The target is a Bacteroidota co-chaperone DjlA N-terminal domain-containing protein, possibly just one domain of it.

Target sequence: MGLFNFGGAKPEIKDEKEAFLAIIYSAIAADGVVEPEEMNALVVTLANRRVFRGLDINDTFKRINKIHKESGSVLGIIEAAAPKVTDGYKETVFATAVDFLLSDGNVAGAEEKMLYDLKAALNISDSVAKNIVDVIVIKNK

Starting nanobody, numbered sequentially along the chain: EVQLVESGGGVVQPGGSLRLSCVASRIDDDGFFFAWYRQTPGNQRDWLATIYSTGTTRYADSVKGRFTVSRDNAKNTVYLQMNSLRPEDTALYYCRDLFHNYWGQGTLVTVSS

In silico complex, binder last:
């Protein structure tokens, strides 16, 4: 009985780098489905980042996109990814995701819900979250 | 505990103006990112406008050019100036603190002759 694992597909966030990508994906997907063109652009944008060297970004996003489609929301992705982010890295992940969220052409207030969900899931303090958002809003003028 | 109290709603003619206020009751928190929403019966709350602590604003396309959000940090108050009001603007209007999932009870705006 315990010798066989007939488990089904259980897409997981494997480590901190995948969690980081999953949270970036979620910020881009805040207003709905990510189209193939958007996903390809995101892969190109991230390909030169040092933190993602040695990671197949395209493969990782395909798996995350599958999770998104199966769950129907990005909140589940954020909640699965956030525990894989170490305390020393959570502010970097939050800041990077917020930068994508606020520089993207998202509309209809999806950004506000995503800001709350990211802050809560990553356990970012009010003061740190405020400072990060302030800097990004200033930068993106 | 955070409380958000909206006020300034009322009955106004089409083409008229109203200014809504939202007072945040906080002692120990700088909760500075506020948004305005509205809701008609049987529908979800619709986002209208956001004001960040930097003073930067964003607007839904449906209200852009007619509504202006502003803030008075000394009074811990956010305002929504609504101009050129239309019957479809009739709704219950709420403010929200973006970093804490708090909603006020809302203030009713009725646009009718």
């Amino acid at each position: 009985m315990g010798l066989f694992n007939f488990g089904g597909a259980k897409p997981e966030i494997k480590d901190e780098k995948e969690a980081f990508l999953a949270i970036i994906y979620s910020a881009i997907a805040a207003d709905g489905v990510v189209e193939p063109e958007e996903m390809n652009a995101l892969v190109v944008t991230l390909a030169n980042r040092r933190v993602f060297r040695g990671l197949d970004i395209n493969d990782t996003f395909k798996r995350i996109n599958k999770i998104h489609k199966e769950s129907g929301s990005v909140l589940g992705i954020i909640e699965a990814a956030a525990p894989k982010v170490t305390d020393g890295y959570k502010e970097t992940v939050f800041a990077t995701a917020v930068d994508f969220l606020l520089s993207d052409g998202n509309v209809a207030g999806a950004e506000e819900k995503m800001l709350y969900d990211l802050k809560a899931a990553l356990n970012i303090s009010d003061s740190v979250a405020k400072n990060i958002v302030d800097v990004i809003v200033i930068k993106n003028k | 505990e955070v409380q958000l109290v909206e006020s300034g709603g009322g009955v106004v003619q089409p083409g008229g103006s109203l200014r809504l206020s939202c007072v945040a009751s906080r002692i120990d928190d700088d909760g500075f990112f506020f948004a305005w929403y509205r809701q008609t019966p049987g529908n979800q709350r619709d986002w209208l406008a956001t004001i960040y602590s930097t003073g930067t604003t964003r607007y839904a396309d449906s209200v852009k050019g007619r509504f202006t959000v502003s803030r008075d940090n000394a009074k811990n108050t956010v305002y929504l100036q609504m101009n050129s009001l239309r019957p479809e603007d009739t709704a219950l209007y709420y403010c929200r603190d973006l970093f804490h999932n708090y909603w006020g009870q809302g203030t009713l705006v009725t646009v009718s002759s």

All structures and outcomes here were computed, and none was tested experimentally.

## Candidate 1: position 98

Mutating the nanobody's CDR3 leucine 98 to lysine was predicted to be strongly deleterious. The leucine had rested against target Glu112; with lysine, no reliable complex emerged. Despite the nearby acid, this spot probably suited a nonpolar side chain.

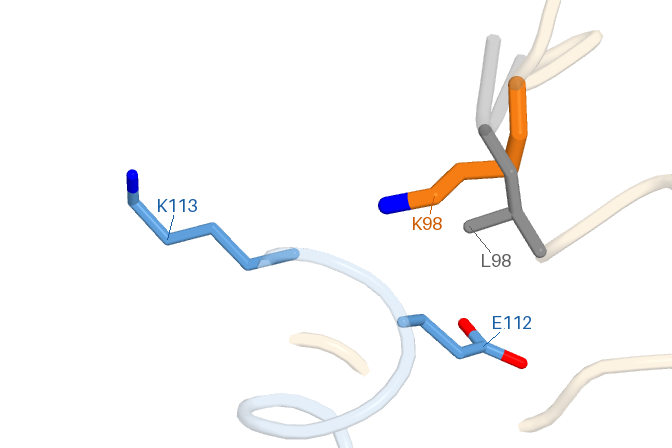
Leucine 98 to lysine near target Glu112 and Lys113, with the old side chain gray, the new orange and the target blue. Throughout, dashed lines are the polar contacts of just the one model drawn; the text follows the consensus of the predictions, so the two can differ.

## Candidate 2: positions 53, 96 and 98

Serine 53 to aspartate, arginine 96 to isoleucine and leucine 98 to valine were together predicted to be highly deleterious. CDR2 Ser53 had hydrogen-bonded to target Asp134, while CDR3 Arg96 had grazed target Glu112, Lys113 and Tyr116. The binding mode became uncertain, perhaps from repulsion between aspartates, though no mutation could be singled out.

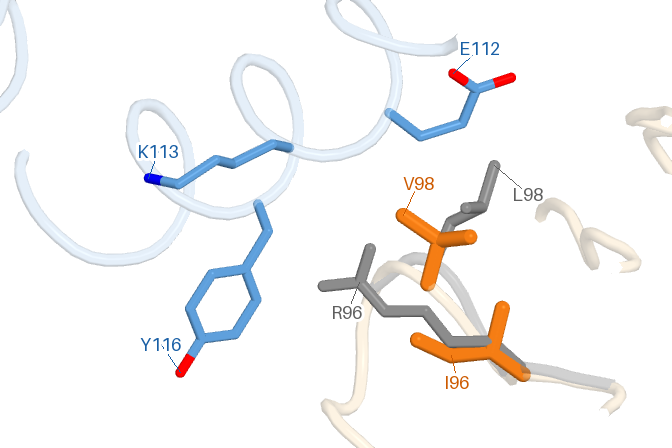
Leucine 98 to valine and arginine 96 to isoleucine, overlaid on the earlier pose near target Glu112, Lys113 and Tyr116.

## Candidate 3: position 33

A sharply deleterious effect was predicted for phenylalanine 33 to glutamine. This CDR1 ring had lain against target Lys130 and Val133, and the mutant found no dependable position. A long, polar amide may have suited that greasy surface poorly.

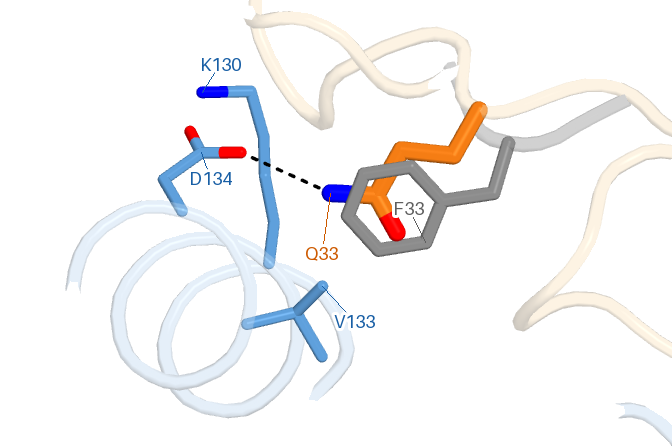
Phenylalanine 33 to glutamine beside target Lys130, Val133 and Asp134.

## Candidate 4: position 101

Asparagine 101 to methionine was predicted to be very deleterious. The CDR3 asparagine had leaned on target Tyr116, and the mutant could not be placed reliably. Methionine often sits well against aromatic rings, so that contact offered no obvious explanation.

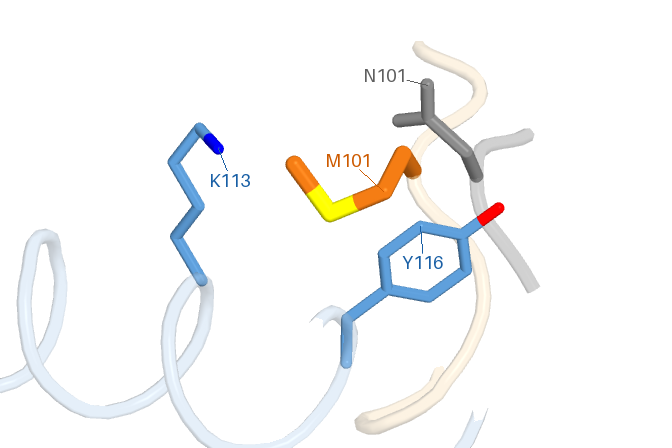
Asparagine 101 to methionine near target Lys113 and Tyr116.

## Candidate 5: position 96

Changing arginine 96 to glycine was predicted to be severely deleterious, leaving no well-defined complex. The arginine's light brush with the target hardly accounted for this. It may have supported the CDR3 conformation, or complemented target Glu112 with its charge.

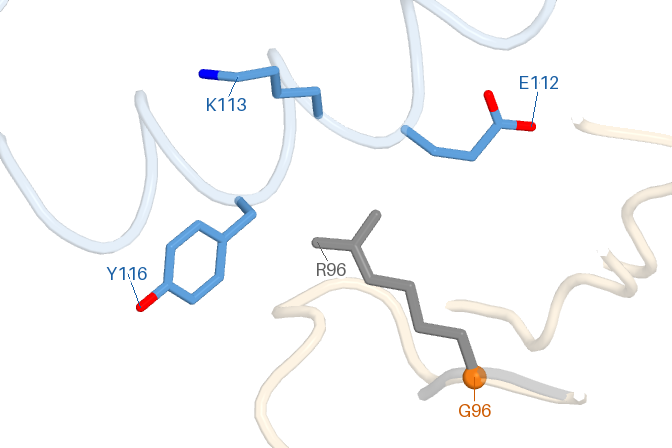
Arginine 96 to glycine, overlaid on the earlier pose near target Glu112, Lys113 and Tyr116.

## Candidate 6: positions 30, 52 and 53

Combining aspartate 30 to glutamate, tyrosine 52 to tryptophan and serine 53 to aspartate was predicted to be strongly deleterious. CDR1 Asp30 had made no lasting contact, whereas CDR2 Tyr52 had covered target Val133 and Val137. Extra bulk there, or an acid facing target Asp134, could each explain the unresolved docking.

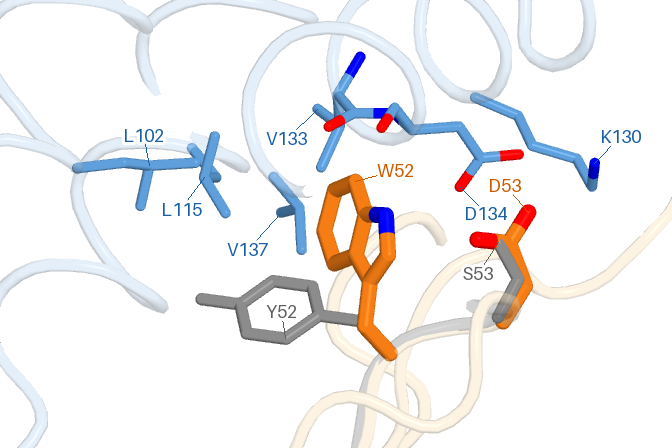
Tyrosine 52 to tryptophan and serine 53 to aspartate, overlaid on the earlier pose near target Val133, Asp134 and Val137.

## Candidate 7: position 50

For threonine 50 to tyrosine, the prediction was heavily deleterious. The CDR2 threonine had nestled against target Glu112 and hydrogen-bonded to it. The mutant had no convincing fit, probably because tyrosine held its hydroxyl too far out and crowded the site.

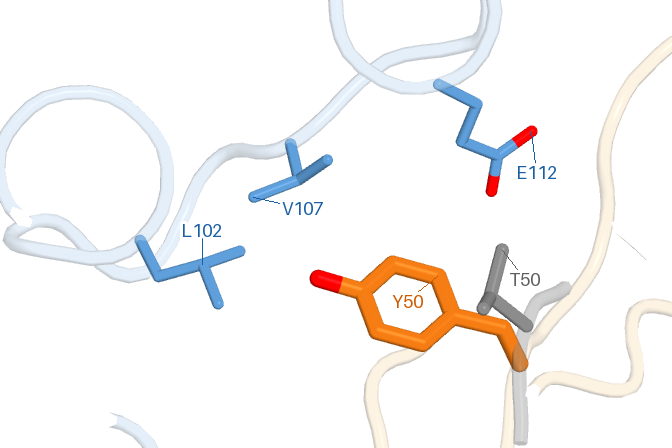
Threonine 50 to tyrosine near target Leu102, Val107 and Glu112.

## Candidate 8: position 54

Threonine 54 to aspartate was predicted to be highly deleterious. This CDR2 residue had touched target Asp134 and Ile138, and no trustworthy arrangement survived the mutation. A carboxylate would plausibly repel the former and offer nothing to the latter.

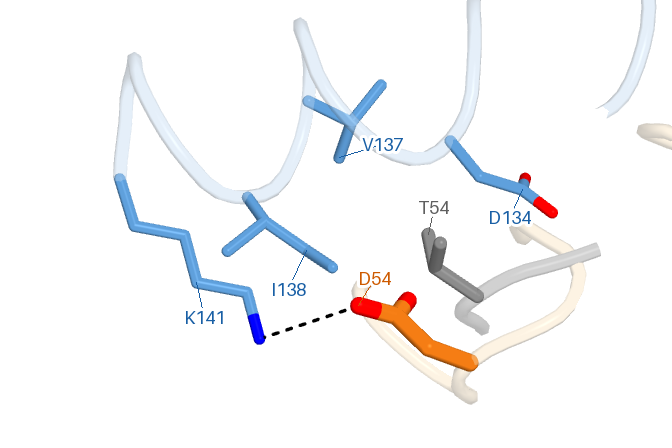
Threonine 54 to aspartate near target Asp134, Val137, Ile138 and Lys141.

## Candidate 9: position 99

Replacing phenylalanine 99 with valine was predicted to be severely deleterious. The CDR3 ring had sat among target Lys119, Ala129, Lys130 and Val133. The complex became ill-defined, suggesting that valine was too short to fill this pocket.

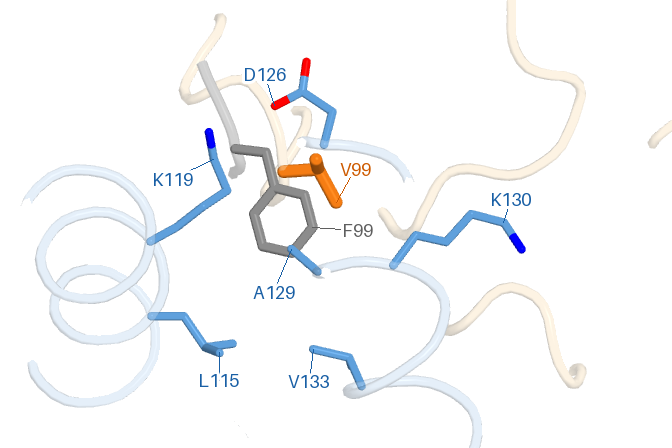
Phenylalanine 99 to valine among target Leu115, Lys119, Ala129, Lys130 and Val133.

## Candidate 10: position 100

Histidine 100 to arginine was predicted to be beneficial, and this candidate became the baseline. The CDR3 histidine had hydrogen-bonded to target Asp126, whereas arginine lay against it, perhaps helped by opposite charge. Binder Phe33 also reached target Asp134 and binder Phe99 reached target Leu115, although framework Trp47 lost its hydrogen bond to target Glu112.

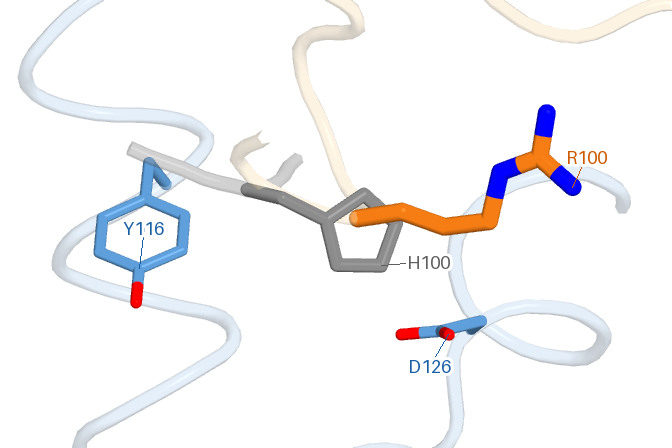
Histidine 100 to arginine near target Tyr116 and Asp126.

## Candidate 11: position 101

With Arg100 in place, asparagine 101 to histidine was predicted to be deleterious. Histidine still met target Tyr116, binder Arg100 now formed a salt bridge with target Asp126, and binder Arg58 hydrogen-bonded to the backbone of target Gly105. These contacts did not explain the setback, though both replacements tried for Asn101 were larger than asparagine.

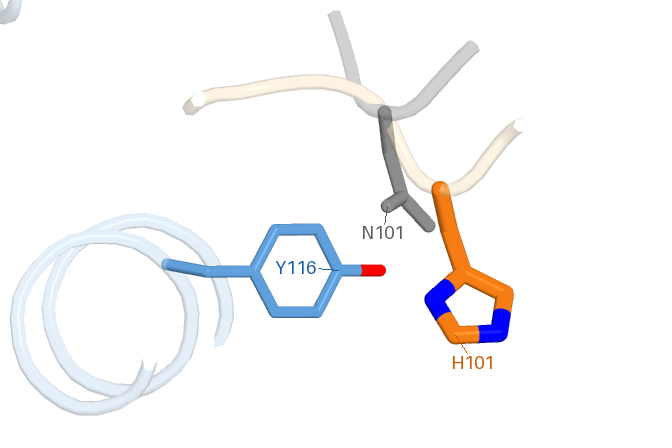
Asparagine 101 to histidine beside target Tyr116.

## Candidate 12: position 99

A beneficial effect was predicted for phenylalanine 99 to leucine, which joined Arg100 in the baseline. Leucine gave up target Val133 but kept Leu115, Lys119, Ala129 and Lys130, while binder Arg96 gained a hydrogen bond to the backbone of target Glu112. The pocket apparently needed more nonpolar reach than valine offered, but no aromatic ring.

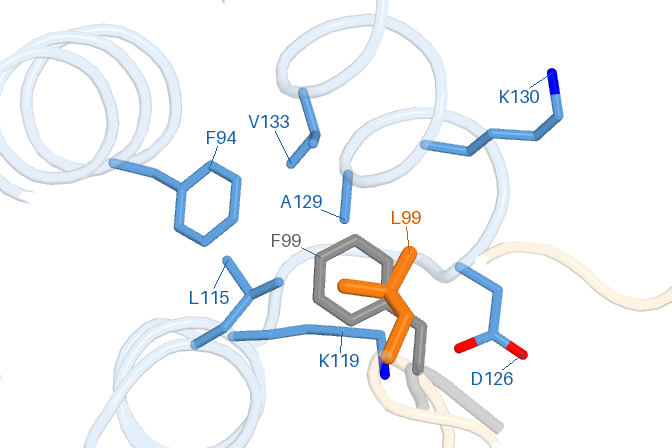
Phenylalanine 99 to leucine among target Leu115, Lys119, Ala129, Lys130 and Val133.

## Candidate 13: position 52

Tyrosine 52 to valine was predicted to be strongly deleterious. Without the ring over target Val133 and Val137, the nanobody had no settled placement. Valine, though hydrophobic, probably could not span that patch.

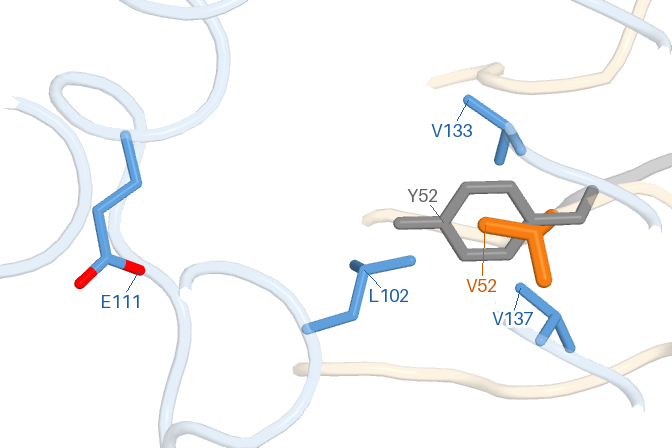
Tyrosine 52 to valine near target Leu102, Glu111, Val133 and Val137.

## Candidate 14: positions 32, 34 and 58

Phenylalanine 32 to tyrosine, phenylalanine 34 to tyrosine and arginine 58 to lysine were collectively predicted to be neutral, so the baseline stood. In CDR1, Tyr32 kept the contacts with target Asp126 and Lys130, and residue 34 still made no steady contact. In CDR2, Lys58 preserved the salt bridge to target Glu111, suggesting either positive side chain could serve.

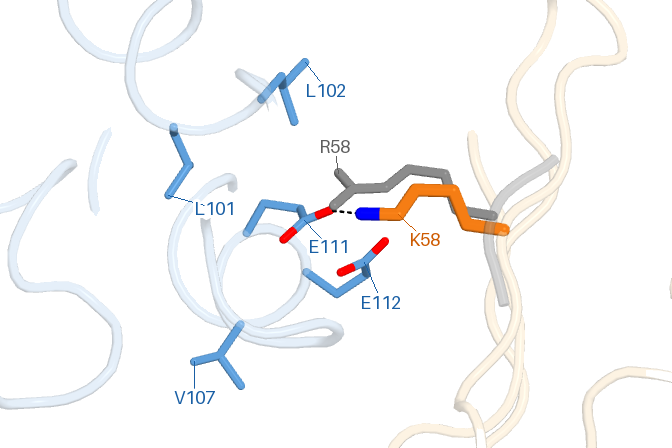
Arginine 58 to lysine near target Leu102, Val107, Glu111 and Glu112.

## Candidate 15: positions 32, 56 and 98

The prediction for phenylalanine 32 to tyrosine, threonine 56 to valine and leucine 98 to valine was neutral, and none was retained. CDR2 Val56 added target Lys141 to its contact with Val137, while binder Val98 kept target Glu112 but lost Leu115. Binder Tyr32 preserved its contacts, and Phe33 traded target Lys130 for Leu115. Gains and losses may have cancelled.

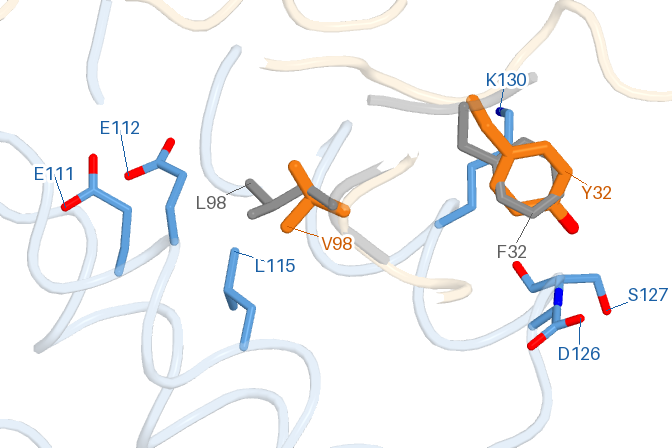
Phenylalanine 32 to tyrosine and leucine 98 to valine near target Glu112, Leu115, Asp126 and Lys130.

## Candidate 16: positions 33, 58 and 98

Phenylalanine 33 to threonine, arginine 58 to lysine and leucine 98 to valine were jointly predicted to be beneficial, and all were kept. Binder Thr33 left target Lys130 and only skimmed Val133, so the ring had been dispensable here. Binder Lys58 lay along target Glu111 while retaining the salt bridge, and binder Val98 held both target Glu112 and Leu115. Binder Leu99 regained target Val133 but no longer pressed against Lys119. The smaller side chains may have let the surfaces settle together, but no mutation could be credited alone.

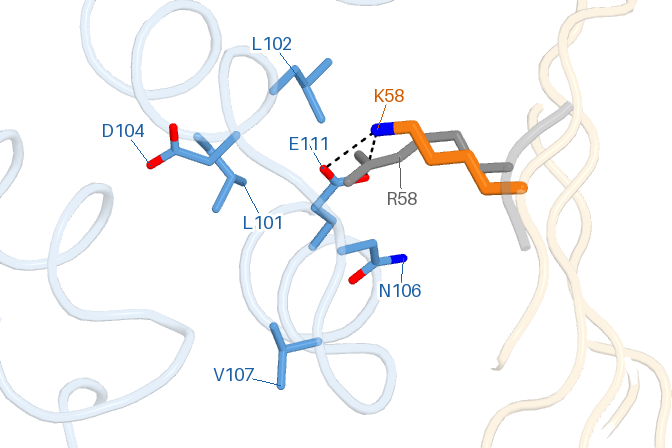
Arginine 58 to lysine near target Leu102, Asp104, Asn106, Val107 and Glu111.

## What the target wants

Candidate 16 was the best overall, carrying Thr33, Lys58, Val98, Leu99 and Arg100. It was predicted to be far better than the starting nanobody, with a confidently modelled interface.

Its sequence: EVQLVESGGGVVQPGGSLRLSCVASRIDDDGFTFAWYRQTPGNQRDWLATIYSTGTTKYADSVKGRFTVSRDNAKNTVYLQMNSLRPEDTALYYCRDVLRNYWGQGTLVTVSS

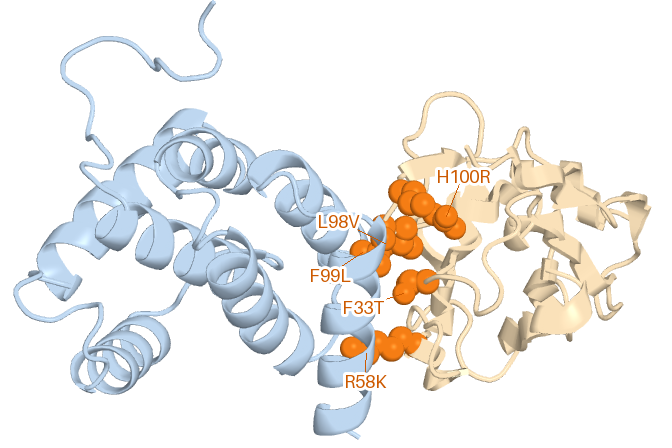
The final complex, with the target pale blue, the binder pale orange and the mutated side chains as orange spheres.

The predictions favored nonpolar side chains of the right size along the target's helices: leucine at binder position 99 against target Ala129, Lys130 and Val133, and valine or leucine at 98 against target Glu112 and Leu115. Binder Tyr52 covered target Val133 and Val137 and, in the best design, hydrogen-bonded to target Glu111. Binder Trp47 lay over target Ala108, Gly109 and Glu112, an aromatic at 32 met target Asp126 and Lys130, and binder Asn101 rested on target Tyr116.

The target's acids were best matched by small hydroxyl residues or positive charges: binder Thr50 and Arg96 at target Glu112, Ser53 and Thr54 at Asp134, lysine or arginine 58 at Glu111, and Arg100 at Asp126.

The predictions disfavored acids facing target Asp134, although Asp53 was only tried in combination. They also argued against bulk at binder position 50, valine at 52 or 99, lysine at 98, glutamine at 33, removing Arg96, and larger replacements for Asn101.